# Nanobody design against TusC

The target was sulfurtransferase complex subunit TusC from an unclassified Gilvimarinus.

Target sequence: MSRILCVSRHAPYQTSHANDALDAVLAAGAFDQDIGLLLIDEGVWQLVTQQDAPYVGKKDLSKKLCALALYGIENIFVHEPSLQGRLLTRDSLCLDNVQLLTNKETRQLFDQYEQILSF

Starting nanobody (VHH), numbered sequentially: QVQLVESGGGLVQSGDSLRLSCTASGRTFDILEMGWYRQAPGKRRELVADIIGEDITDYADSVKGRFTISRDNTKDTVYLQMNSLKPEDTAVYYCNAAISFSQPQYWGKGTQVTVSS

This is the structural model for those sequences.
Amino acid sequence: MSRILCVSRHAPYQTSHANDALDAVLAAGAFDQDIGLLLIDEGVWQLVTQQDAPYVGKKDLSKKLCALALYGIENIFVHEPSLQGRLLTRDSLCLDNVQLLTNKETRQLFDQYEQILSF
Amino acid sequence: QVQLVESGGGLVQSGDSLRLSCTASGRTFDILEMGWYRQAPGKRRELVADIIGEDITDYADSVKGRFTISRDNTKDTVYLQMNSLKPEDTAVYYCNAAISFSQPQYWGKGTQVTVSS
């Protein structure tokens, strides 16, 4: 069975891409597929403890983030330099079960998956 | 659907610097990886540097410490800062962009860099 890595790069309120990535991960988890979620660039804002936003879909994203733990999805990766460049740390994140990766570890992650989906 | 246009090549002397740029146009939002390759006469095209997202970089051993790749996603532009150029850096430099899932690769037409002694 192919291992799939979903790479999510966009902030939660700019487009539907963040929600689309979470939908793909949740669907794969519901069918017991081996899937990972990697957050890089502006995508790291998806895991930051949220202030109220005026855009439709913000509440839906928070629900999907909470559902990751309920479905036992444990392959959640965050590019640590993307956090550091935005003056964020692990304490900024609303999920405890994420793996923070260096540049080297992030590049090695791409070698561990047969398919990469970019959102 | 993606077009890549390189600029910044030229003739320089050993020890000089050049900055290459490559601007992507068209349907660019899902491009995950951009990079620079080069090809000298009679040689295979080789990777020089690549960047995934904003700052996940890698370099060929022959250019580490001298070349720096960077990317401005707001302008869909990738840069290659080439310092301490050597005659062996003489080549046509090609911009490359890819989306990982479908793995279509897009290539620019290339820009010549010539480093004289």

Nothing here was measured: all structures and effects on binding were predicted.

## 1. I52F

For the I52F variant, predicted affinity declined steeply. Ile52, in the binder's CDR2, had packed against Phe110 on a target helix. A second aromatic ring could in principle pair well there, but the candidate had no reliable docking position. The bulkier side chain may not have fitted among the neighbours it had in this sequence.

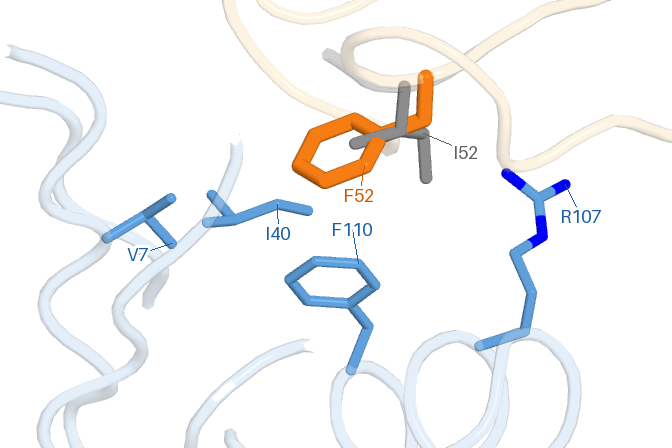
I52F beside target Val7, Ile40, Arg107 and Phe110, with the old side chain gray, the new one orange and target residues blue. Each close-up shows one of several predicted models, with close polar atoms joined by dashes; only those that persist from model to model count as bonds in the text.

## 2. I99G and S102G

The modelled affinity conferred by I99G and S102G roughly equalled that of the parent sequence, which was kept. Neither CDR3 position held a stable contact with the target, before or after. Binder Ser100 gained a hydrogen bond to the backbone of target Ser118, perhaps because glycines let the loop flex, but with no net benefit.

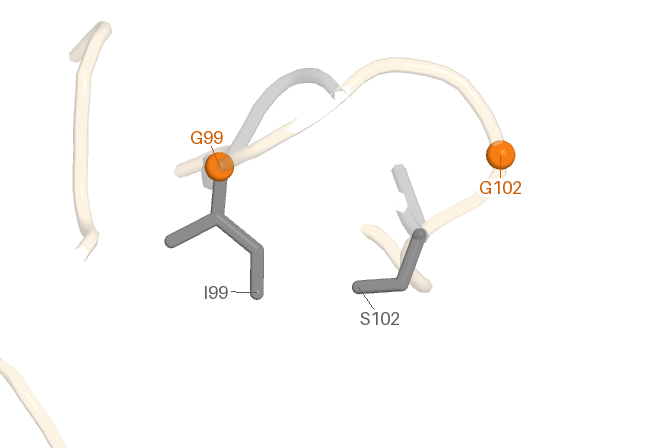
I99G and S102G, with no target residue near enough to draw.

## 3. I52F and D58L

The I52F and D58L variant behaved as a severely compromised binder in the prediction. In CDR2, Ile52 had rested on target Phe110 and Asp58 on target Arg107, but the new complex could not be placed with confidence. Since I52F alone had done the same, this candidate said little about leucine at 58.

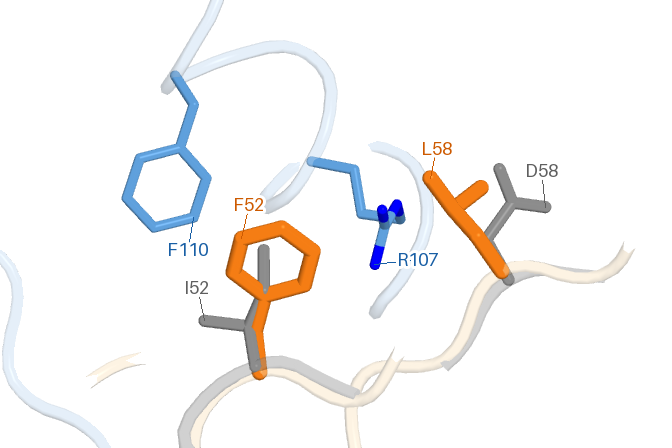
I52F and D58L laid onto the parent's pose, near target Arg107 and Phe110.

## 4. I52F and S102G

With I52F and S102G, the predicted interaction was badly undermined. No dependable binding mode emerged. Binder Ser102 had made no lasting contact and glycine had been tolerated there in candidate 2, so replacing Ile52 against target Phe110 was again the likely cause.

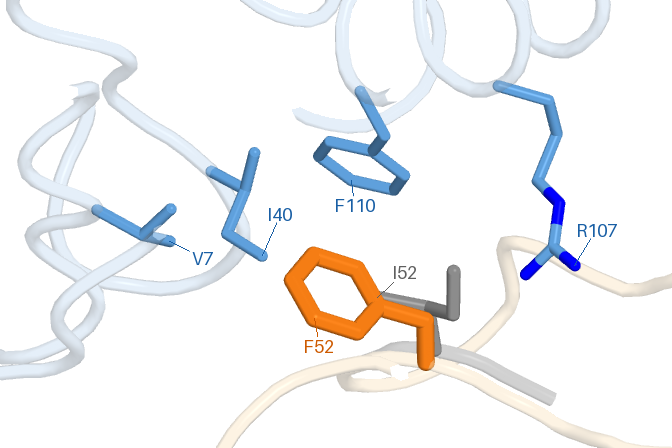
I52F with target Val7, Ile40, Arg107 and Phe110.

## 5. D55L and F101W

For the D55L and F101W variant, computed affinity held roughly steady, and neither mutation was kept. In CDR2, Leu55 removed a negative charge from beside target Asp41, packed on target His79 and Pro81, and preserved the backbone hydrogen bond with target Asn103. In CDR3, Trp101 lost the packing and backbone hydrogen bond that Phe101 had made with target Ile116. A gain and a loss may have cancelled.

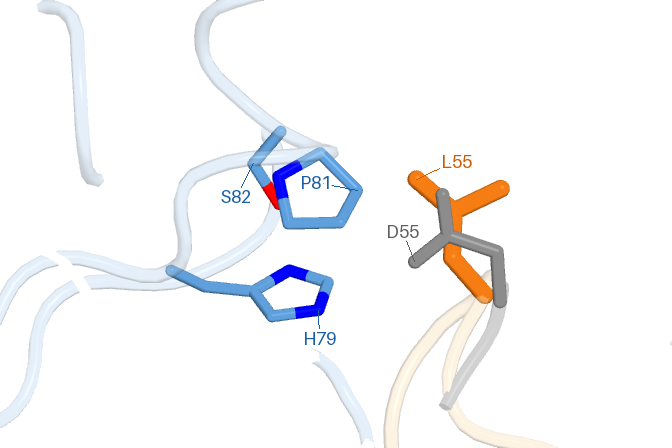
D55L with target His79, Pro81 and Ser82.

## 6. L32G, I52Y, D55Y and I56P

The predicted affinity conferred by L32G, I52Y, D55Y and I56P trailed far behind that of the parent sequence. No credible pose remained. Leu32 in CDR1 had covered target Val7, while CDR2 had reached target Phe110 through Ile52, Asn103 through Asp55, and Ile40, His79, Thr106 and Arg107 through Ile56. Glycine removes a side chain, tyrosines add bulk and proline constrains the backbone, so any of the mutations could have contributed.

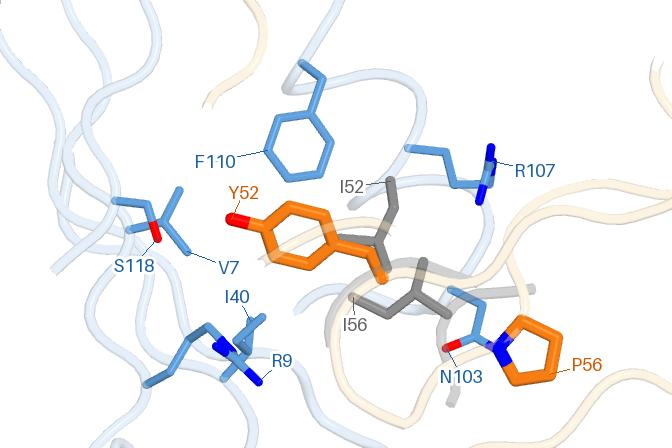
I52Y and I56P laid onto the parent's pose, near target residues including Val7, Ile40, Arg107 and Phe110.

## 7. D50L and G53T

The D50L and G53T variant was modelled as a compromised binder. Its placement on the target was uncertain. In CDR2, leucine could not reproduce the salt bridge from Asp50 to target Arg107. Threonine added a branched side chain where Gly53 had just brushed target Arg9, Ile40 and Asp41. Lost charge pairing and crowding were both plausible causes.

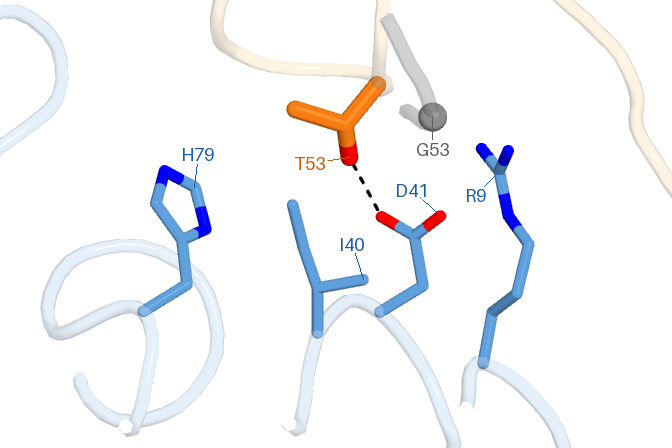
G53T with target Arg9, Ile40, Asp41 and His79.

## 8. T57K

After T57K, the computed interaction was essentially undisturbed, and the parent sequence was retained. Both threonine and lysine at this CDR2 position only grazed target Arg107. The added positive charge apparently stayed far enough from the arginine to cost little.

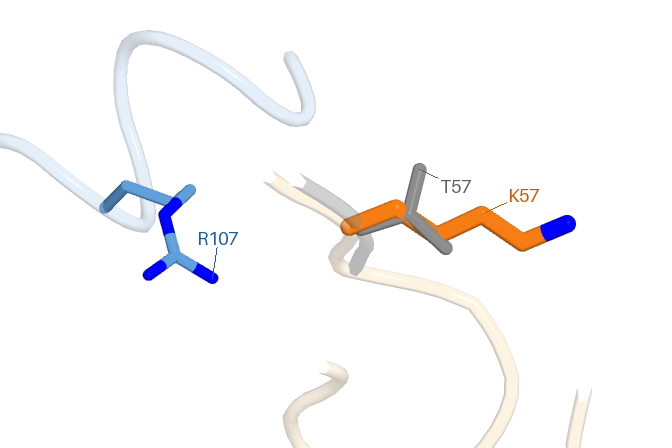
T57K beside target Arg107.

## 9. I31F, D50E, G53D and D58P

For the variant with I31F, D50E, G53D and D58P, predicted affinity fell sharply. The binder had no well-defined position. Its Ile31, in CDR1, had made a backbone hydrogen bond with target Arg9, and its Asp50 and Asp58 had engaged target Arg107. Glu50 kept the charge but lengthened the side chain, Asp53 risked repulsion from target Asp41, and Pro58 may have distorted the backbone. These effects could not be separated.

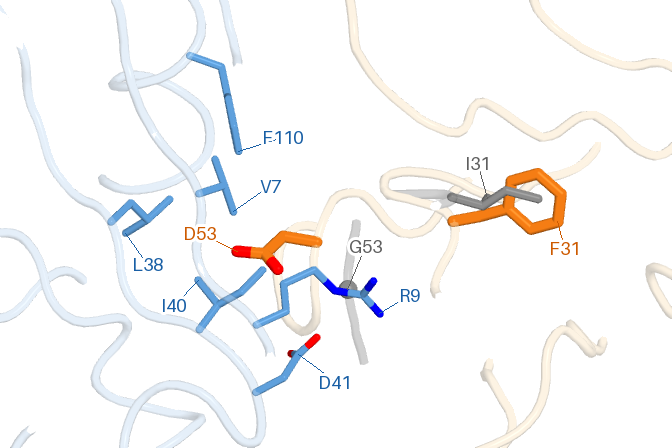
G53D and I31F laid onto the parent's pose, near target residues including Arg9, Ile40 and Asp41.

## 10. E33L and D58L

The modelled affinity conferred by E33L and D58L exceeded that of the parent sequence, and this candidate became the new parent. Leu58 packed on target Arg107 as aspartate had, and binder Ile52 now did so too, although Ile56 lost its backbone hydrogen bond with that arginine. The aliphatic stem of arginine can suit hydrophobic partners. Position 33 in CDR1 had no stable contact with either side chain, and neither mutation could be credited alone.

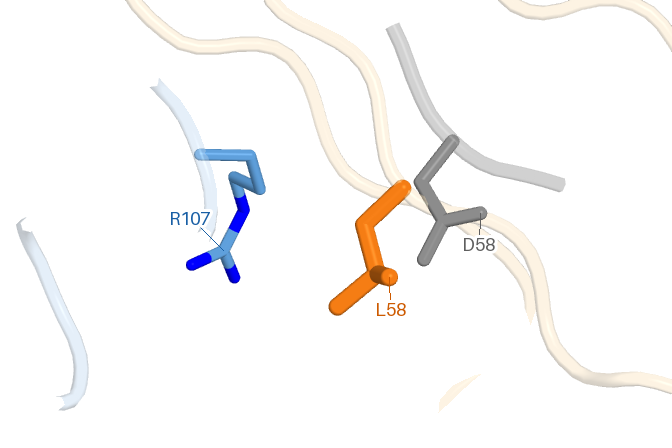
D58L against target Arg107.

## 11. D30N, T57I, L58F and F101T

The variant with D30N, T57I, L58F and F101T was predicted to be a poorer binder and was dropped. In the current parent, binder Asp30 had hydrogen-bonded to target His10, and Phe101 had packed on target Arg107, Phe110 and Ile116. Asn30 lost that bond, and the small Thr101 merely skimmed Phe110 and Ile116.

Phe58 still rested on target Arg107 and Ile57 remained peripheral, but binder Leu32 and Ile52 stopped packing on target Arg9 and Arg107, respectively. A generally looser interface probably explained the decline.

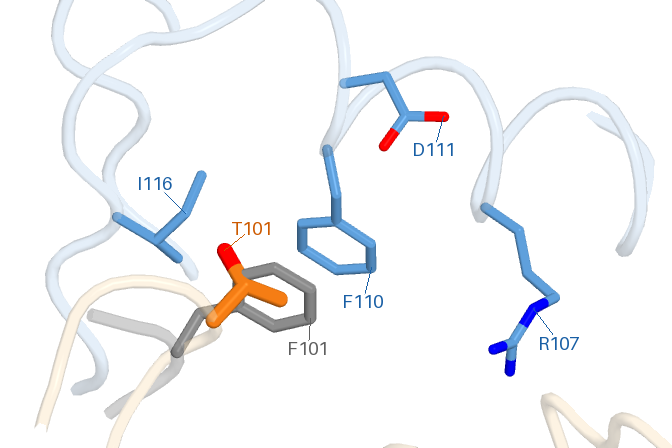
F101T with target Arg107, Phe110, Asp111 and Ile116.

## 12. I52F, I56L, T57K and S102G

With I52F, I56L, T57K and S102G, the predicted interaction was reinforced, and all four mutations were carried forward. The binder shifted on the target. Phe52 kept the contact with target Phe110 and packed on Val7 in place of Arg107. Leu56 held target Ile40, His79 and Thr106 while exchanging Arg107 for Asn103. Lys57 and Gly102 had little or no contact.

Binder Asp55 gained a backbone hydrogen bond with target Asp41, plus packing and a hydrogen bond with Ser82. Binder Glu54 no longer had its charge near Asp41, while Leu32 stopped packing on target Arg9 and Ser118. Phe52 had been harmful in the starting sequence, so its new neighbours, perhaps Leu56 especially, seemed to allow a pose with room for the ring.

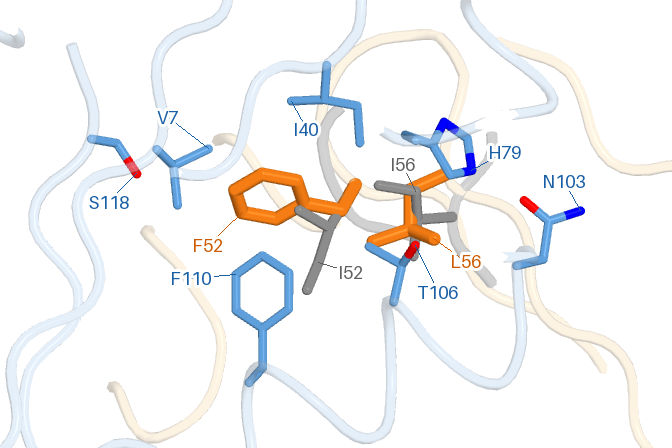
I56L and I52F with target residues including Val7, Ile40, His79, Asn103, Thr106 and Phe110.

## 13. A98V

For the A98V variant, computed affinity declined, so Ala98 stayed. Neither side chain at this CDR3 position contacted the target consistently. Binder Phe101 came off target Arg107, while Phe52 gained packing on target Arg9. The branched valine may have acted indirectly by reshaping the loop.

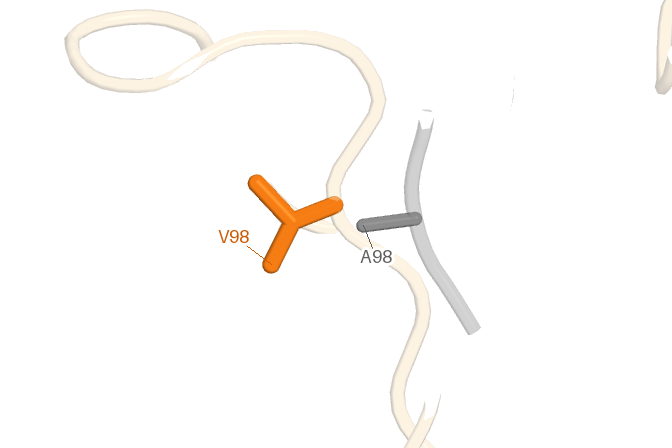
A98V, with no target residue near enough to draw.

## 14. D50Y

The predicted affinity conferred by D50Y fell far short of that of the parent sequence. No trustworthy pose was obtained. Binder Asp50 by now only grazed target Arg107, so a lost salt bridge was an unlikely explanation. More probably, tyrosine was too large for the space.

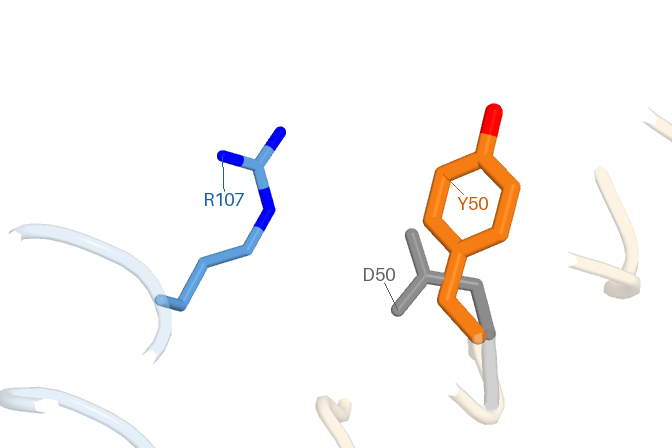
D50Y laid onto the parent's pose, near target Arg107.

## 15. F101T and Q105K

The F101T and Q105K variant behaved as a weaker binder in the model and was not kept. In CDR3, Phe101 had spanned target Arg107 and Phe110, whereas Thr101 packed only on Phe110. Binder position 105 had no regular contact as glutamine or lysine. As in candidate 11, threonine appeared too small to replace the ring.

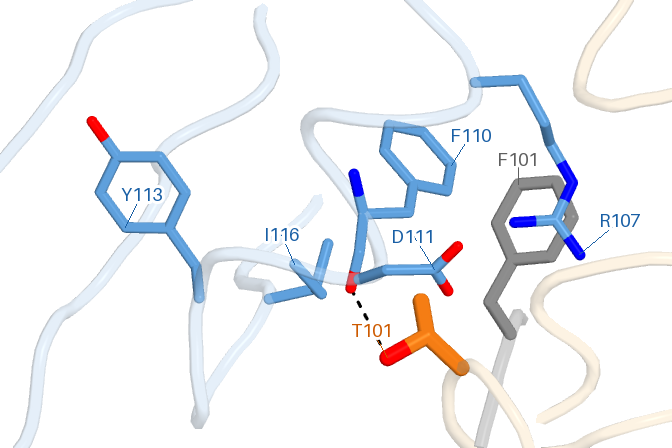
F101T with target Arg107, Phe110, Asp111, Tyr113 and Ile116.

## 16. F52I, K57I, G102S and Q105R

With F52I, K57I, G102S and Q105R, the modelled interaction was greatly undermined, and the parent sequence stood. Binder Ile52 retained target Phe110 but lost Val7, and Arg105 brought a positive charge close to target Arg107. Ile57 and Ser102 touched the target only lightly. New packing of binder Leu32 on target Ser118 and Leu58 on target Asn103 did not compensate. Poorer hydrophobic filling and charge repulsion were both possible causes.

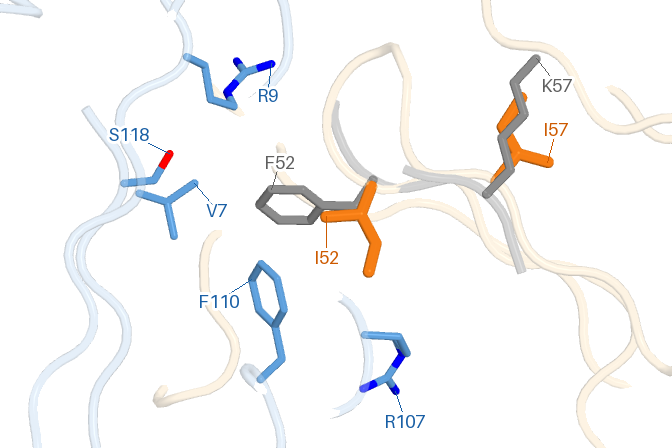
F52I and K57I with target Val7, Arg9, Arg107, Phe110 and Ser118.

## 17. Q105K

For the Q105K variant, predicted affinity improved, making it the parent sequence. Like glutamine, binder Lys105 had no persistent target contact, and the only gain was packing of binder Leu58 on target Asn103. The contacts did not readily explain the benefit. The result did point to F101T as the harmful mutation in candidate 15.

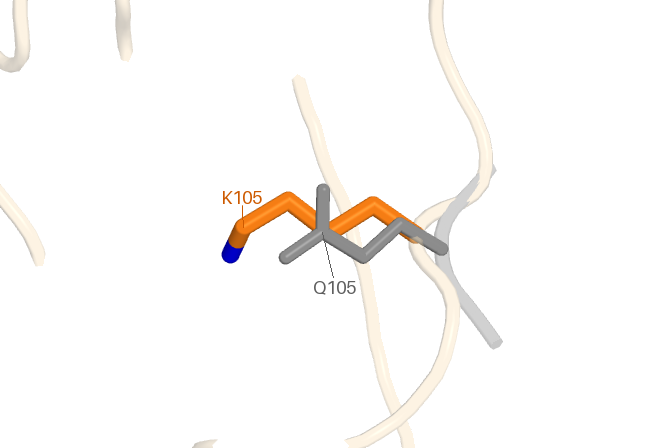
Q105K, with no target residue near enough to draw.

## 18. L56S

The computed affinity conferred by L56S was far below that of the parent sequence, so leucine stayed. Binder Leu56 had packed among target Ile40, His79, Asn103 and Thr106. Serine only brushed His79 and Asn103, and the binder adopted a different pose. A small polar side chain apparently could not anchor CDR2 here.

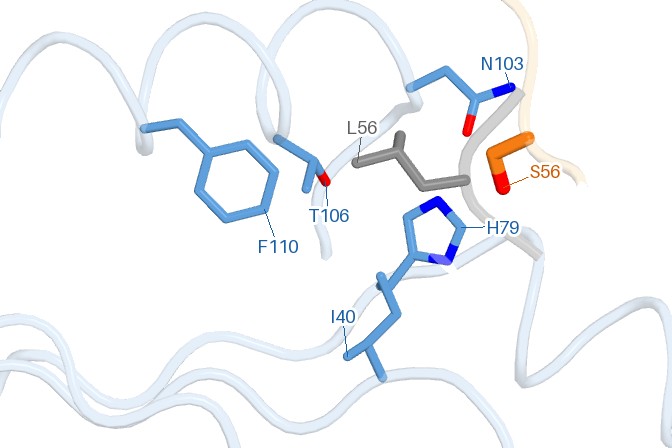
L56S with target Ile40, His79, Asn103, Thr106 and Phe110.

## 19. L56I

Variant L56I was predicted to be a heavily compromised binder and was discarded. Ile56 still packed on target Ile40, His79 and Asn103 but lost Thr106. The pose shifted, and binder Asp55 lost its hydrogen bonds with target Asp41 and Ser82.

Relief of the charge clash between Asp55 and Asp41 did not offset this. Nor did new contacts from binder Leu33 and Asp50 to target Arg107, the latter a salt bridge, or from Phe52 to target Ile40. Isoleucine branches nearer the backbone than leucine, so shape seemed decisive. This also fitted the poor showing of Phe52 whenever it had been paired with Ile56.

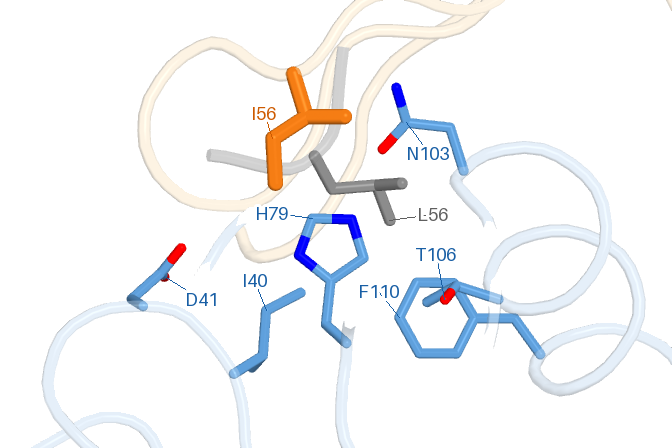
L56I with target Ile40, Asp41, His79, Asn103, Thr106 and Phe110.

## Final design and what the predictions favored

Candidate 17 was the best overall, carrying E33L, I52F, I56L, T57K, D58L, S102G and Q105K. It had a confidently modelled interface and was predicted to bind far better than the starting nanobody.

Final sequence: QVQLVESGGGLVQSGDSLRLSCTASGRTFDILLMGWYRQAPGKRRELVADIFGEDLKLYADSVKGRFTISRDNTKDTVYLQMNSLKPEDTAVYYCNAAISFGQPKYWGKGTQVTVSS

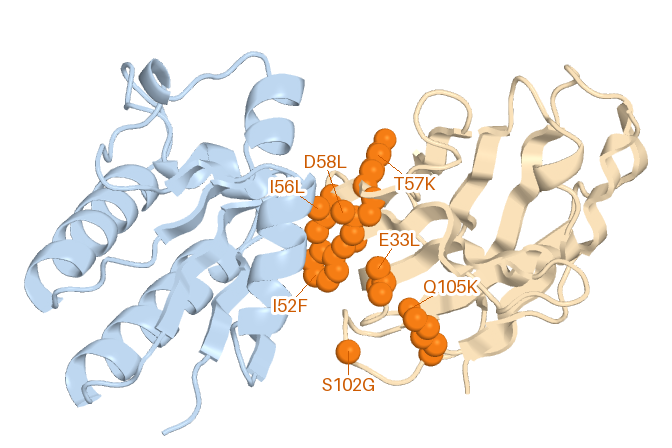
The final complex, with the target pale blue, the binder pale orange and side chains that differ from the start as orange spheres.

The predictions favored an interface carried by hydrophobic CDR2 side chains. Binder position 56 needed leucine, packed among target Ile40, His79, Asn103 and Thr106. Phenylalanine at 52 covered target Val7 and Phe110, but was favorable only in sequences with Leu56. Leucine at 58 lay against target Asn103 and Arg107, and in CDR3 a phenylalanine at 101 spanned Arg107 and Phe110.

Polar contacts completed the site. Binder Glu54 and Asp55 made backbone hydrogen bonds with target Asp41, as Lys57 did with Asn103. Asp55 also hydrogen-bonded to target Ser82 and formed a salt bridge with Arg86, despite lying near the like charge of Asp41. Lysine at binder position 105 was favored for no clear structural reason.

The predictions argued against serine or isoleucine at 56 alongside Phe52, tyrosine at 50, valine at 98 and threonine at 101. Prolines in CDR2, larger residues at 53 and arginine at 105 were also suspect, although they appeared only together with other mutations.